# A helical minibinder against a Bacillaceae sporulation protein

A phenylalanine projects from a helix of the target, a sporulation protein from Bacillaceae, and meets both helices of a 65-residue minibinder. Around its ring lies a mixture of nonpolar, amide and charged side chains. All structures and binding effects described here are computed, not measured.

Target sequence: MDFTLGYLREALSNYERSSVCERIVGKLGEQSFTSEVEFVRILDEDEIQFLNNILPDEIKYAFDEQDFIRGNQLNEVYEQLI

Starting binder sequence: MTKREQAAEDLRGYFREIMGLAEQLEANSRAPKDGDWEAEDRAIKQGISDLFDLWDAAAEVIPNS

This is the structural model for those sequences.
């Protein structure tokens, strides 16, 4: 799995109760994406909105723990969506 | 430039500043512990927190999809 998308997949494990999250995880598992740029192209509007809602918190959480690699990688996904 | 486009640019710019401070925080943790390195550490962390407040504000202008 792409390095950046690996961090996204890990963050999504915190939201497994959401059916939108399950669809996003399913899409990550269905194909071998070479980058987050390829991945975001297949997302529906509600999936994009879901990621826009959770990623700012996940990025800040990573920084609170001083996991700057994870925070930066999640931000690469986030900046593709905005 | 629209307000949305300006906010997106601000958001990217604030995150670049945040990464710069994160690098300084890591450098401070590896530097010789002379003087009050804990105060420097706290100051850098406060700067990151302040920048995330600005980043949040920019993100609120962008949304709605």

That phenylalanine is target Phe63. From the binder's first helix, Phe15, Ile18 and Met19 rest against it, while Ala22, Leu25 and Glu26 cover target Phe68. Earlier in the same helix, Leu11 meets target Tyr78 and Ile82, and Arg12 forms a salt bridge with target Glu79. The binder's second helix lays Phe52, Trp55 and Asp56 along the stretch from target Pro56 to Phe63, and its Ile62 reaches target Ile82.

Every change is made in the binder. Each variant is built from and compared with the reference, the best design so far, which is initially the starting sequence.

## The central patch and its edges

After p.Phe52Met, predicted binding is far worse than that of the reference. Binder Phe52 lies against target Ile59, Lys60 and Phe63, whereas the methionine variant cannot be placed reliably on the target. In these surroundings, a flexible chain probably makes a poor substitute for a broad, rigid ring. The change is not kept.

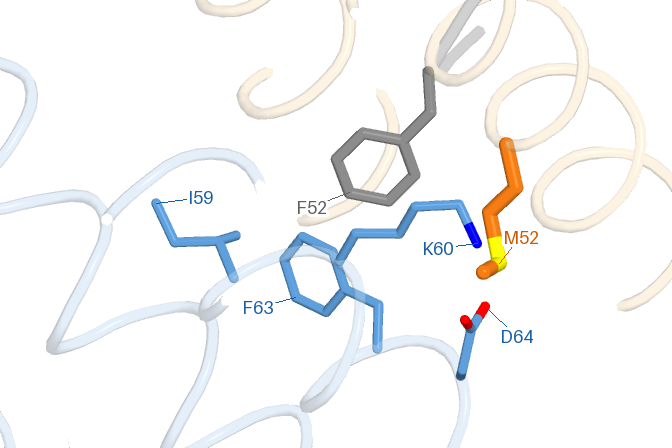
The change p.Phe52Met, with the old side chain in gray, the new one in orange, and target Ile59, Lys60, Phe63 and Asp64 in blue. Here and below, any dashes link polar atoms that lie close in one sampled model; the text goes by what most predictions agree on, which may be fewer bonds.

With p.Ser65Gln, modelled binding remains comparable. Serine at the binder's tail only grazes target Gln49, and glutamine finds no lasting partner. The position seems to contribute little with either polar side chain, and the reference stands.

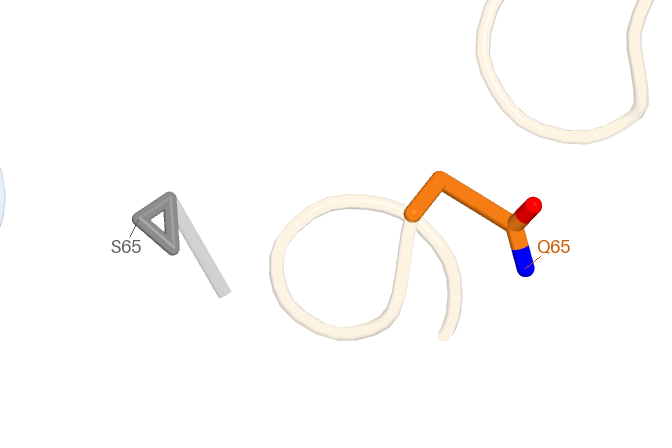
The change p.Ser65Gln, with the old binder superimposed on the new pose and no target residue near enough to draw.

Together, p.Lys3Glu, p.Ala22Glu, p.Asp34Gly and p.Asp56Ser greatly weaken predicted binding. Binder positions 3 and 34 have no stable target contact before or after. Glu22 still touches target Phe68, but brings a charge beside a nonpolar ring, and Ser56 gives up the salt bridge to target Lys60. Among other shifts, binder Phe15 leaves target Phe63 and meets Gly71, while binder Leu11 leaves target Ile82. The added negative charge may suit this acidic target poorly, but no single change can be blamed, and none is kept.

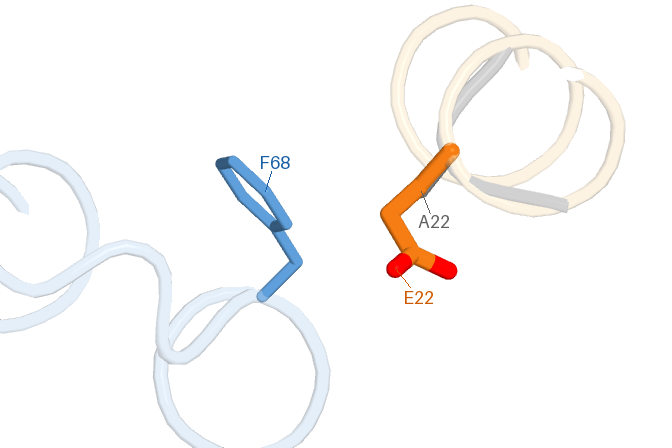
The change p.Ala22Glu beside target Phe68, with the old binder superimposed on the new pose.

Binding after p.Ile18Val is predicted to be far worse than that of the reference. Binder Ile18 touches target Phe63, and with valine no dependable binding arrangement emerges. Valine is one carbon shorter and may fail to reach the ring, although that hardly explains so large an effect. Isoleucine stays.

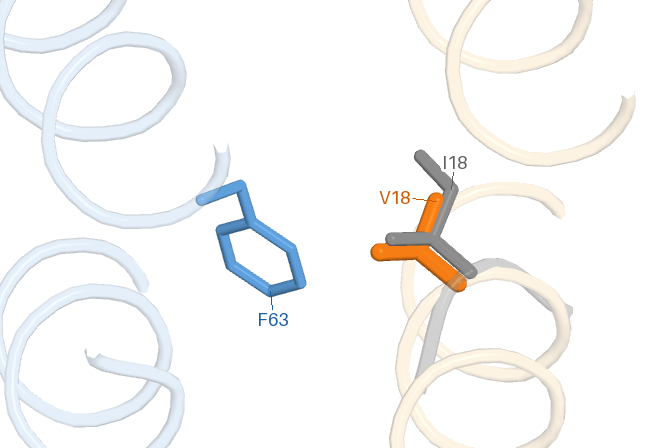
The change p.Ile18Val near target Phe63, with the variant overlaid on the earlier design's pose.

With p.Trp55Phe, computed binding deteriorates sharply. Binder Trp55 spans target Pro56, Ile59, Lys60 and Tyr78, while the variant's position on the target is uncertain. Phenylalanine is still aromatic, but with its neighbors unchanged it probably covers too little of this surface. The reference retains tryptophan.

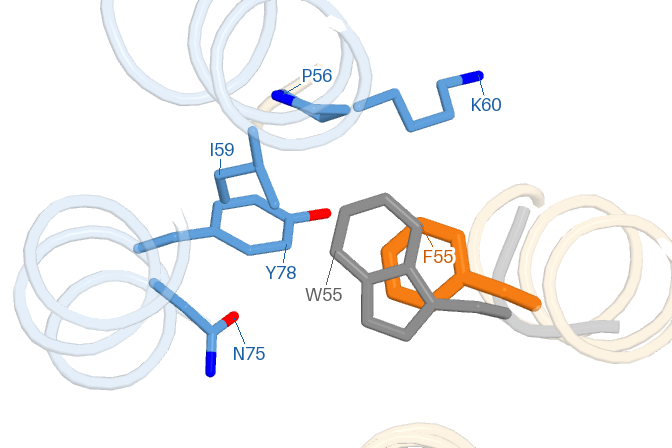
The change p.Trp55Phe, overlaid on the earlier design's pose, with target Pro56, Ile59, Lys60, Asn75 and Tyr78.

The first-helix change p.Met19Tyr greatly weakens modelled binding and is discarded. Binder Met19 fits against target Phe63 and Asn72, and the tyrosine variant yields no trustworthy complex. Methionine can bend to fit, whereas a rigid phenol ring may crowd this spot.

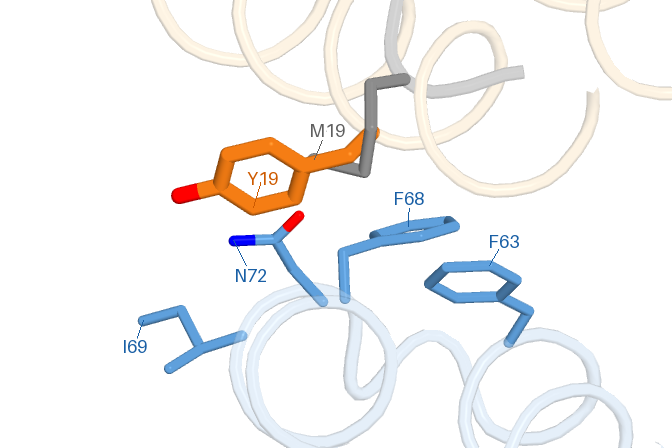
The change p.Met19Tyr with target Phe63, Phe68, Ile69 and Asn72.

After p.Phe15Arg, p.Leu25Ala, p.Ile48Val and p.Asp56Ser, expected binding is far worse than that of the reference. Beforehand, binder Phe15 contacts target Ile59, Phe63, Asn72 and Asn75. Binder Leu25 covers target Phe68, binder Ile48 brushes target Phe63, and binder Asp56 pairs with target Lys60. The variant has no reliable placement and is set aside. It puts a charge at a central position and shortens three other side chains, so the causes cannot be separated.

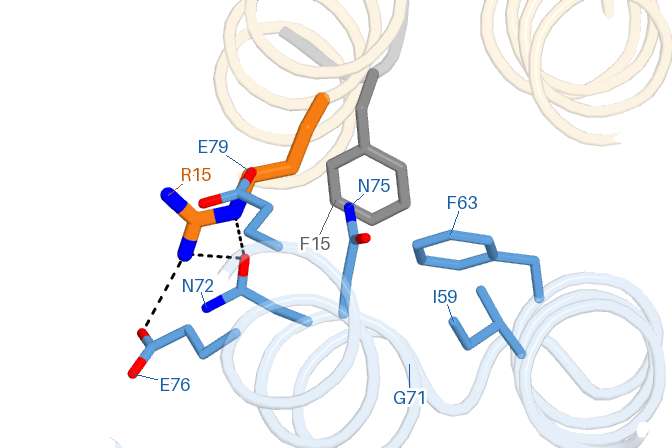
The change p.Phe15Arg among target residues including Ile59, Phe63, Asn72 and Asn75.

With p.Phe15Gln alone, predicted binding also deteriorates severely. Glutamine could in principle hydrogen-bond to target Asn72 or Asn75, yet no well-defined complex results. The likely inference is that this position needs a large nonpolar surface, even with polar target residues nearby. Binder Phe15 stays.

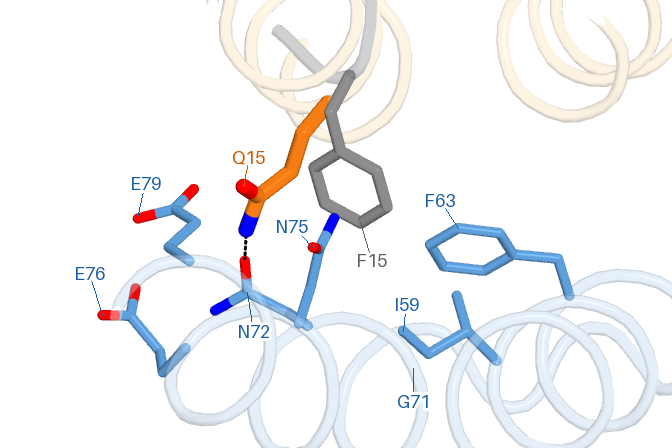
The change p.Phe15Gln among target residues including Ile59, Phe63, Asn72 and Asn75.

## Around the target's C-terminal end

The first-helix change p.Ala8Lys strengthens predicted binding. Binder Ala8 has no steady contact, but the longer lysine lies against target Ile82, the last residue of the chain shown, and hydrogen-bonds to its backbone. Lysine suits such a spot because it combines a hydrocarbon stem with a hydrogen-bond donor at its tip. This apparently outweighs two losses: the contact of binder Leu11 with target Tyr78, and the hydrogen bond from binder Arg12 to the backbone of target Glu79. The Lys8 variant becomes the reference.

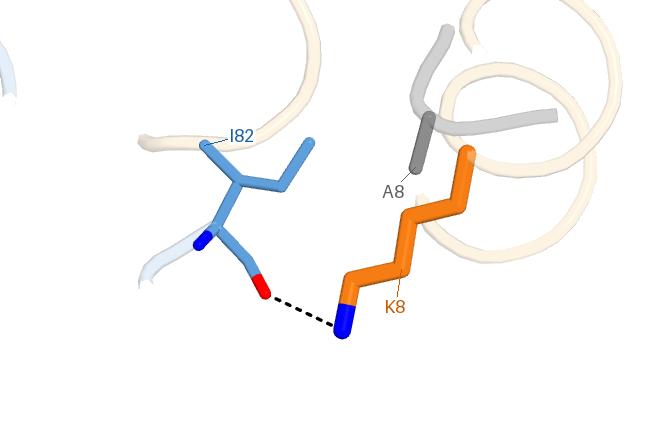
The change p.Ala8Lys beside target Ile82.

After p.Arg12Ile, p.Ala22Ile, p.Lys45Thr and p.Trp55Ile, computed binding is far worse than that of the new reference. There, binder Arg12 and Lys45 only skim target Glu79 and Gln66, respectively, while binder Ala22 meets target Phe68 and binder Trp55 keeps its broad footprint. The variant cannot be positioned with confidence and is dropped. Losing the large ring is a plausible cause, as is placing four beta-branched residues in helices, but neither is tested separately.

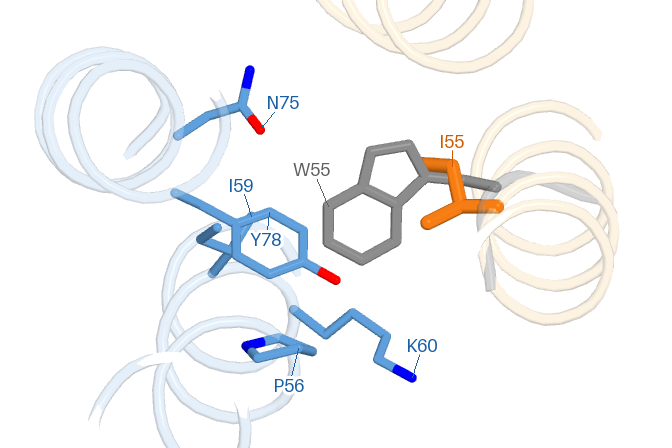
The change p.Trp55Ile, overlaid on the earlier design's pose, with target Pro56, Ile59, Lys60, Asn75 and Tyr78.

## The binder's second helix

When p.Phe52Met is made with Lys8 present, modelled binding deteriorates. This time the complex is defined well enough to inspect. Binder Met52 keeps target Lys60 and Phe63 but misses Ile59. Binder Ile48 gains target Phe68, yet binder Trp55 loses target Lys60, and target Ile82 loses both its hydrogen bond from binder Lys8 and its contact with binder Leu11. A local change thus seems to shift how the whole binder sits. The reference is unchanged.

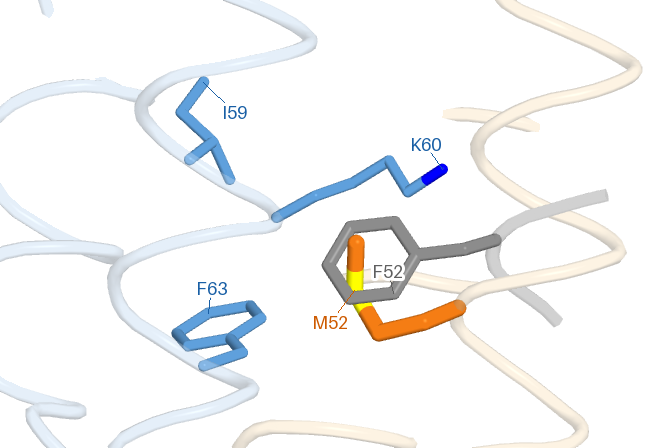
The change p.Phe52Met with target Ile59, Lys60 and Phe63.

The aromatic exchange p.Phe52Tyr greatly weakens predicted binding and is not adopted. Binder Tyr52 likewise touches target Lys60 and Phe63 without Ile59. Target Lys60 loses its contact with binder Trp55 and its salt bridge with binder Asp56, while target Phe68 trades binder Glu26 for Met19 and Ile48. The added hydroxyl may be hard to accommodate without displacing the ring.

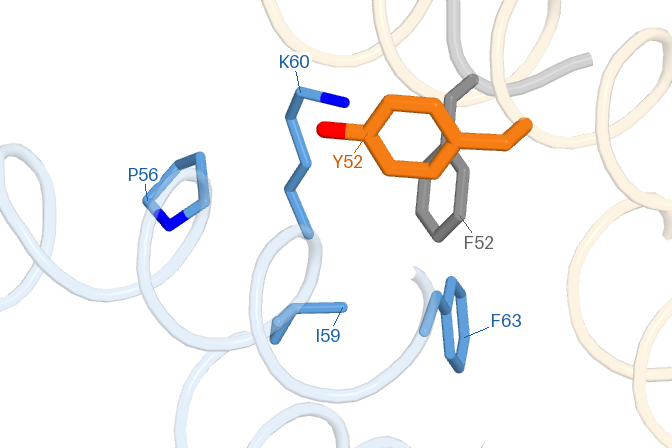
The change p.Phe52Tyr with target Pro56, Ile59, Lys60 and Phe63.

Binding after p.Phe52Gln is expected to be far worse than that of the reference. No credible arrangement replaces the ring's contacts with target Ile59, Lys60 and Phe63. Glutamine resembles methionine in length, but its polar amide is probably a poorer match for this nonpolar surface. It is not kept.

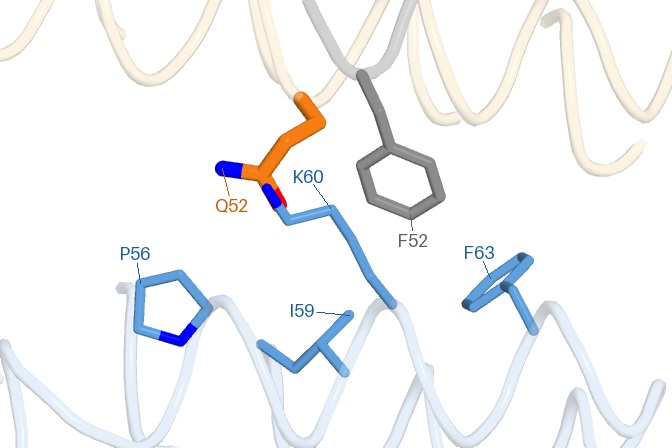
The change p.Phe52Gln, overlaid on the earlier design's pose, with target Pro56, Ile59, Lys60 and Phe63.

With p.Arg4Ala, p.Leu25Val, p.Ile48Lys and p.Trp55Phe, computed binding deteriorates greatly. In the reference, binder Arg4 has no stable partner, binder Leu25 grazes target Gln66 and Phe68, and binder Ile48 grazes target Phe63. Only Trp55 is extensively engaged. The variant's placement is unresolved, and it is discarded. Shrinking the tryptophan could suffice, given its earlier effect alone, though the other changes may contribute.

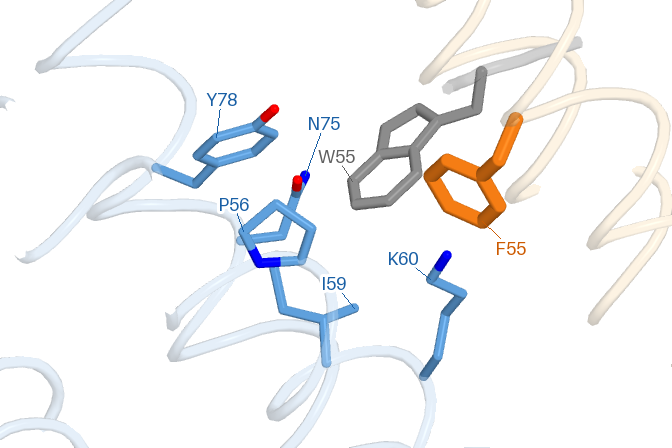
The change p.Trp55Phe, with this variant overlaid on the earlier design's pose beside target Pro56, Ile59, Lys60, Asn75 and Tyr78.

The combination of p.Lys8Ala, p.Asp41Arg, p.Trp55Phe and p.Asp56Ser severely weakens modelled binding. It removes the lysine that reaches target Ile82, shrinks the ring over target Pro56 and Ile59, and takes away the charged partner of target Lys60. Binder Asp41 has no steady contact to lose. No convincing complex is obtained, perhaps because several contacting side chains shrink with nothing to compensate. The reference stands.

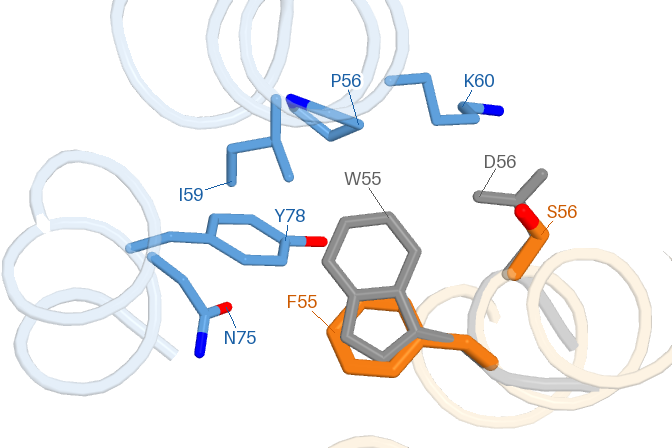
The changes p.Trp55Phe and p.Asp56Ser, overlaid on the earlier design's pose, with target Pro56, Ile59, Lys60, Asn75 and Tyr78.

After p.Phe52Met, p.Trp55Phe, p.Asp56Leu and p.Pro63Arg, predicted binding is better than that of the reference. Binder Met52 now reaches target Ile59 as well as Lys60 and Phe63. Binder Phe55 retains target Pro56, Ile59 and Tyr78, though not Lys60. Binder Leu56 replaces the salt bridge with nonpolar contact against target Pro56 and Lys60. Where binder Pro63 had no lasting partner, Arg63 hydrogen-bonds to the backbone of target Asn52 and rests on target Asn53.

Elsewhere, binder Leu11 moves from target Ile82 to Tyr78, binder Ala59 meets target Pro56, and target Phe68 exchanges binder Glu26 for Ile48. Two changes that are unfavorable alone are therefore accepted in this company. Perhaps the smaller residues at 52 and 55 let the helix settle differently while Leu56 and Arg63 supply new contacts, but the gain can only be assigned to the set. All four changes pass into the reference.

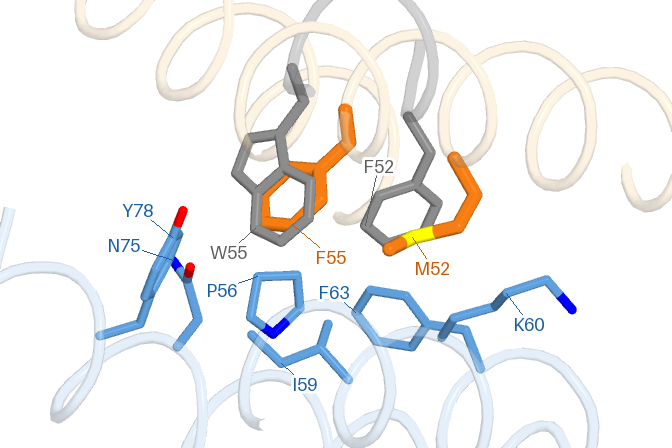
The changes p.Trp55Phe and p.Phe52Met with target Pro56, Ile59, Lys60, Phe63, Asn75 and Tyr78.

With p.Glu38Asp, expected binding remains comparable. Neither acidic side chain at binder position 38 engages the target steadily, and the charge is conserved. Binder Glu26 regains contact with target Phe68 without evident benefit, so the reference keeps Glu38.

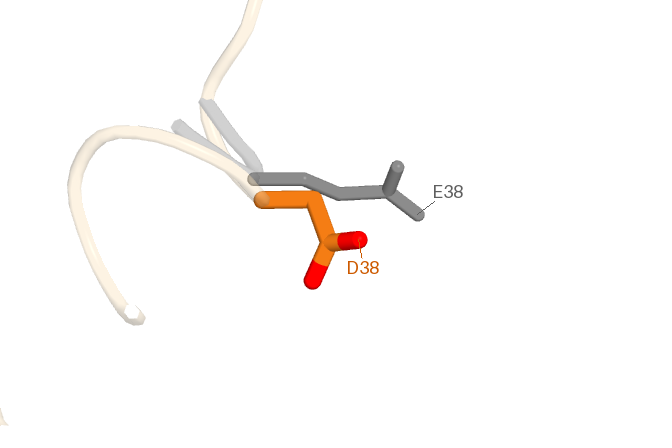
The change p.Glu38Asp, with the old binder superimposed on the new pose and no target residue near enough to draw.

## The interface as a whole

The best design carries p.Ala8Lys, p.Phe52Met, p.Trp55Phe, p.Asp56Leu and p.Pro63Arg. Its interface is modelled with confidence, and its predicted binding is far better than that of the starting binder.

Final binder sequence: MTKREQAKEDLRGYFREIMGLAEQLEANSRAPKDGDWEAEDRAIKQGISDLMDLFLAAAEVIRNS

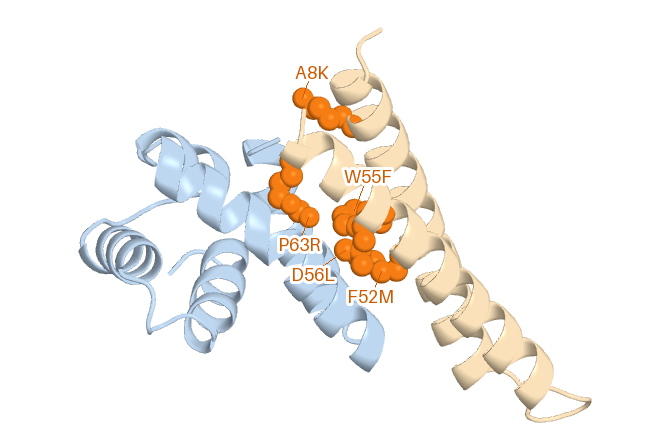
The final complex, with the target in pale blue, the binder in pale orange, and side chains that differ from the start as orange spheres.

The predictions favor a closely fitted nonpolar surface around target Phe63. On the binder's first helix, this means an aromatic ring at 15, the reach of isoleucine at 18 and a flexible methionine at 19. Binder Ala22, Leu25 and Ile48 continue that surface over target Phe68, although none is tested alone.

On the second helix, the predictions favor nonpolar residues at 52 and 55 that both reach target Ile59. Binder Phe52 and Trp55 serve alongside Asp56, but Met52, Phe55, Leu56 and Arg63 do better as a group, so the salt bridge to target Lys60 is replaceable. At the rim, the favored design uses long, positively charged side chains to reach the target's backbone: binder Lys8 at target Ile82, which helps on its own, and binder Arg63 at target Asn52, whose separate value is unknown.

The predictions argue against polar groups at binder positions 15 and 52, a shorter side chain at 18, a bulky ring at 19, and shrinking 52 or 55 in isolation. Conservative changes at the outlying positions 38 and 65 make little predicted difference.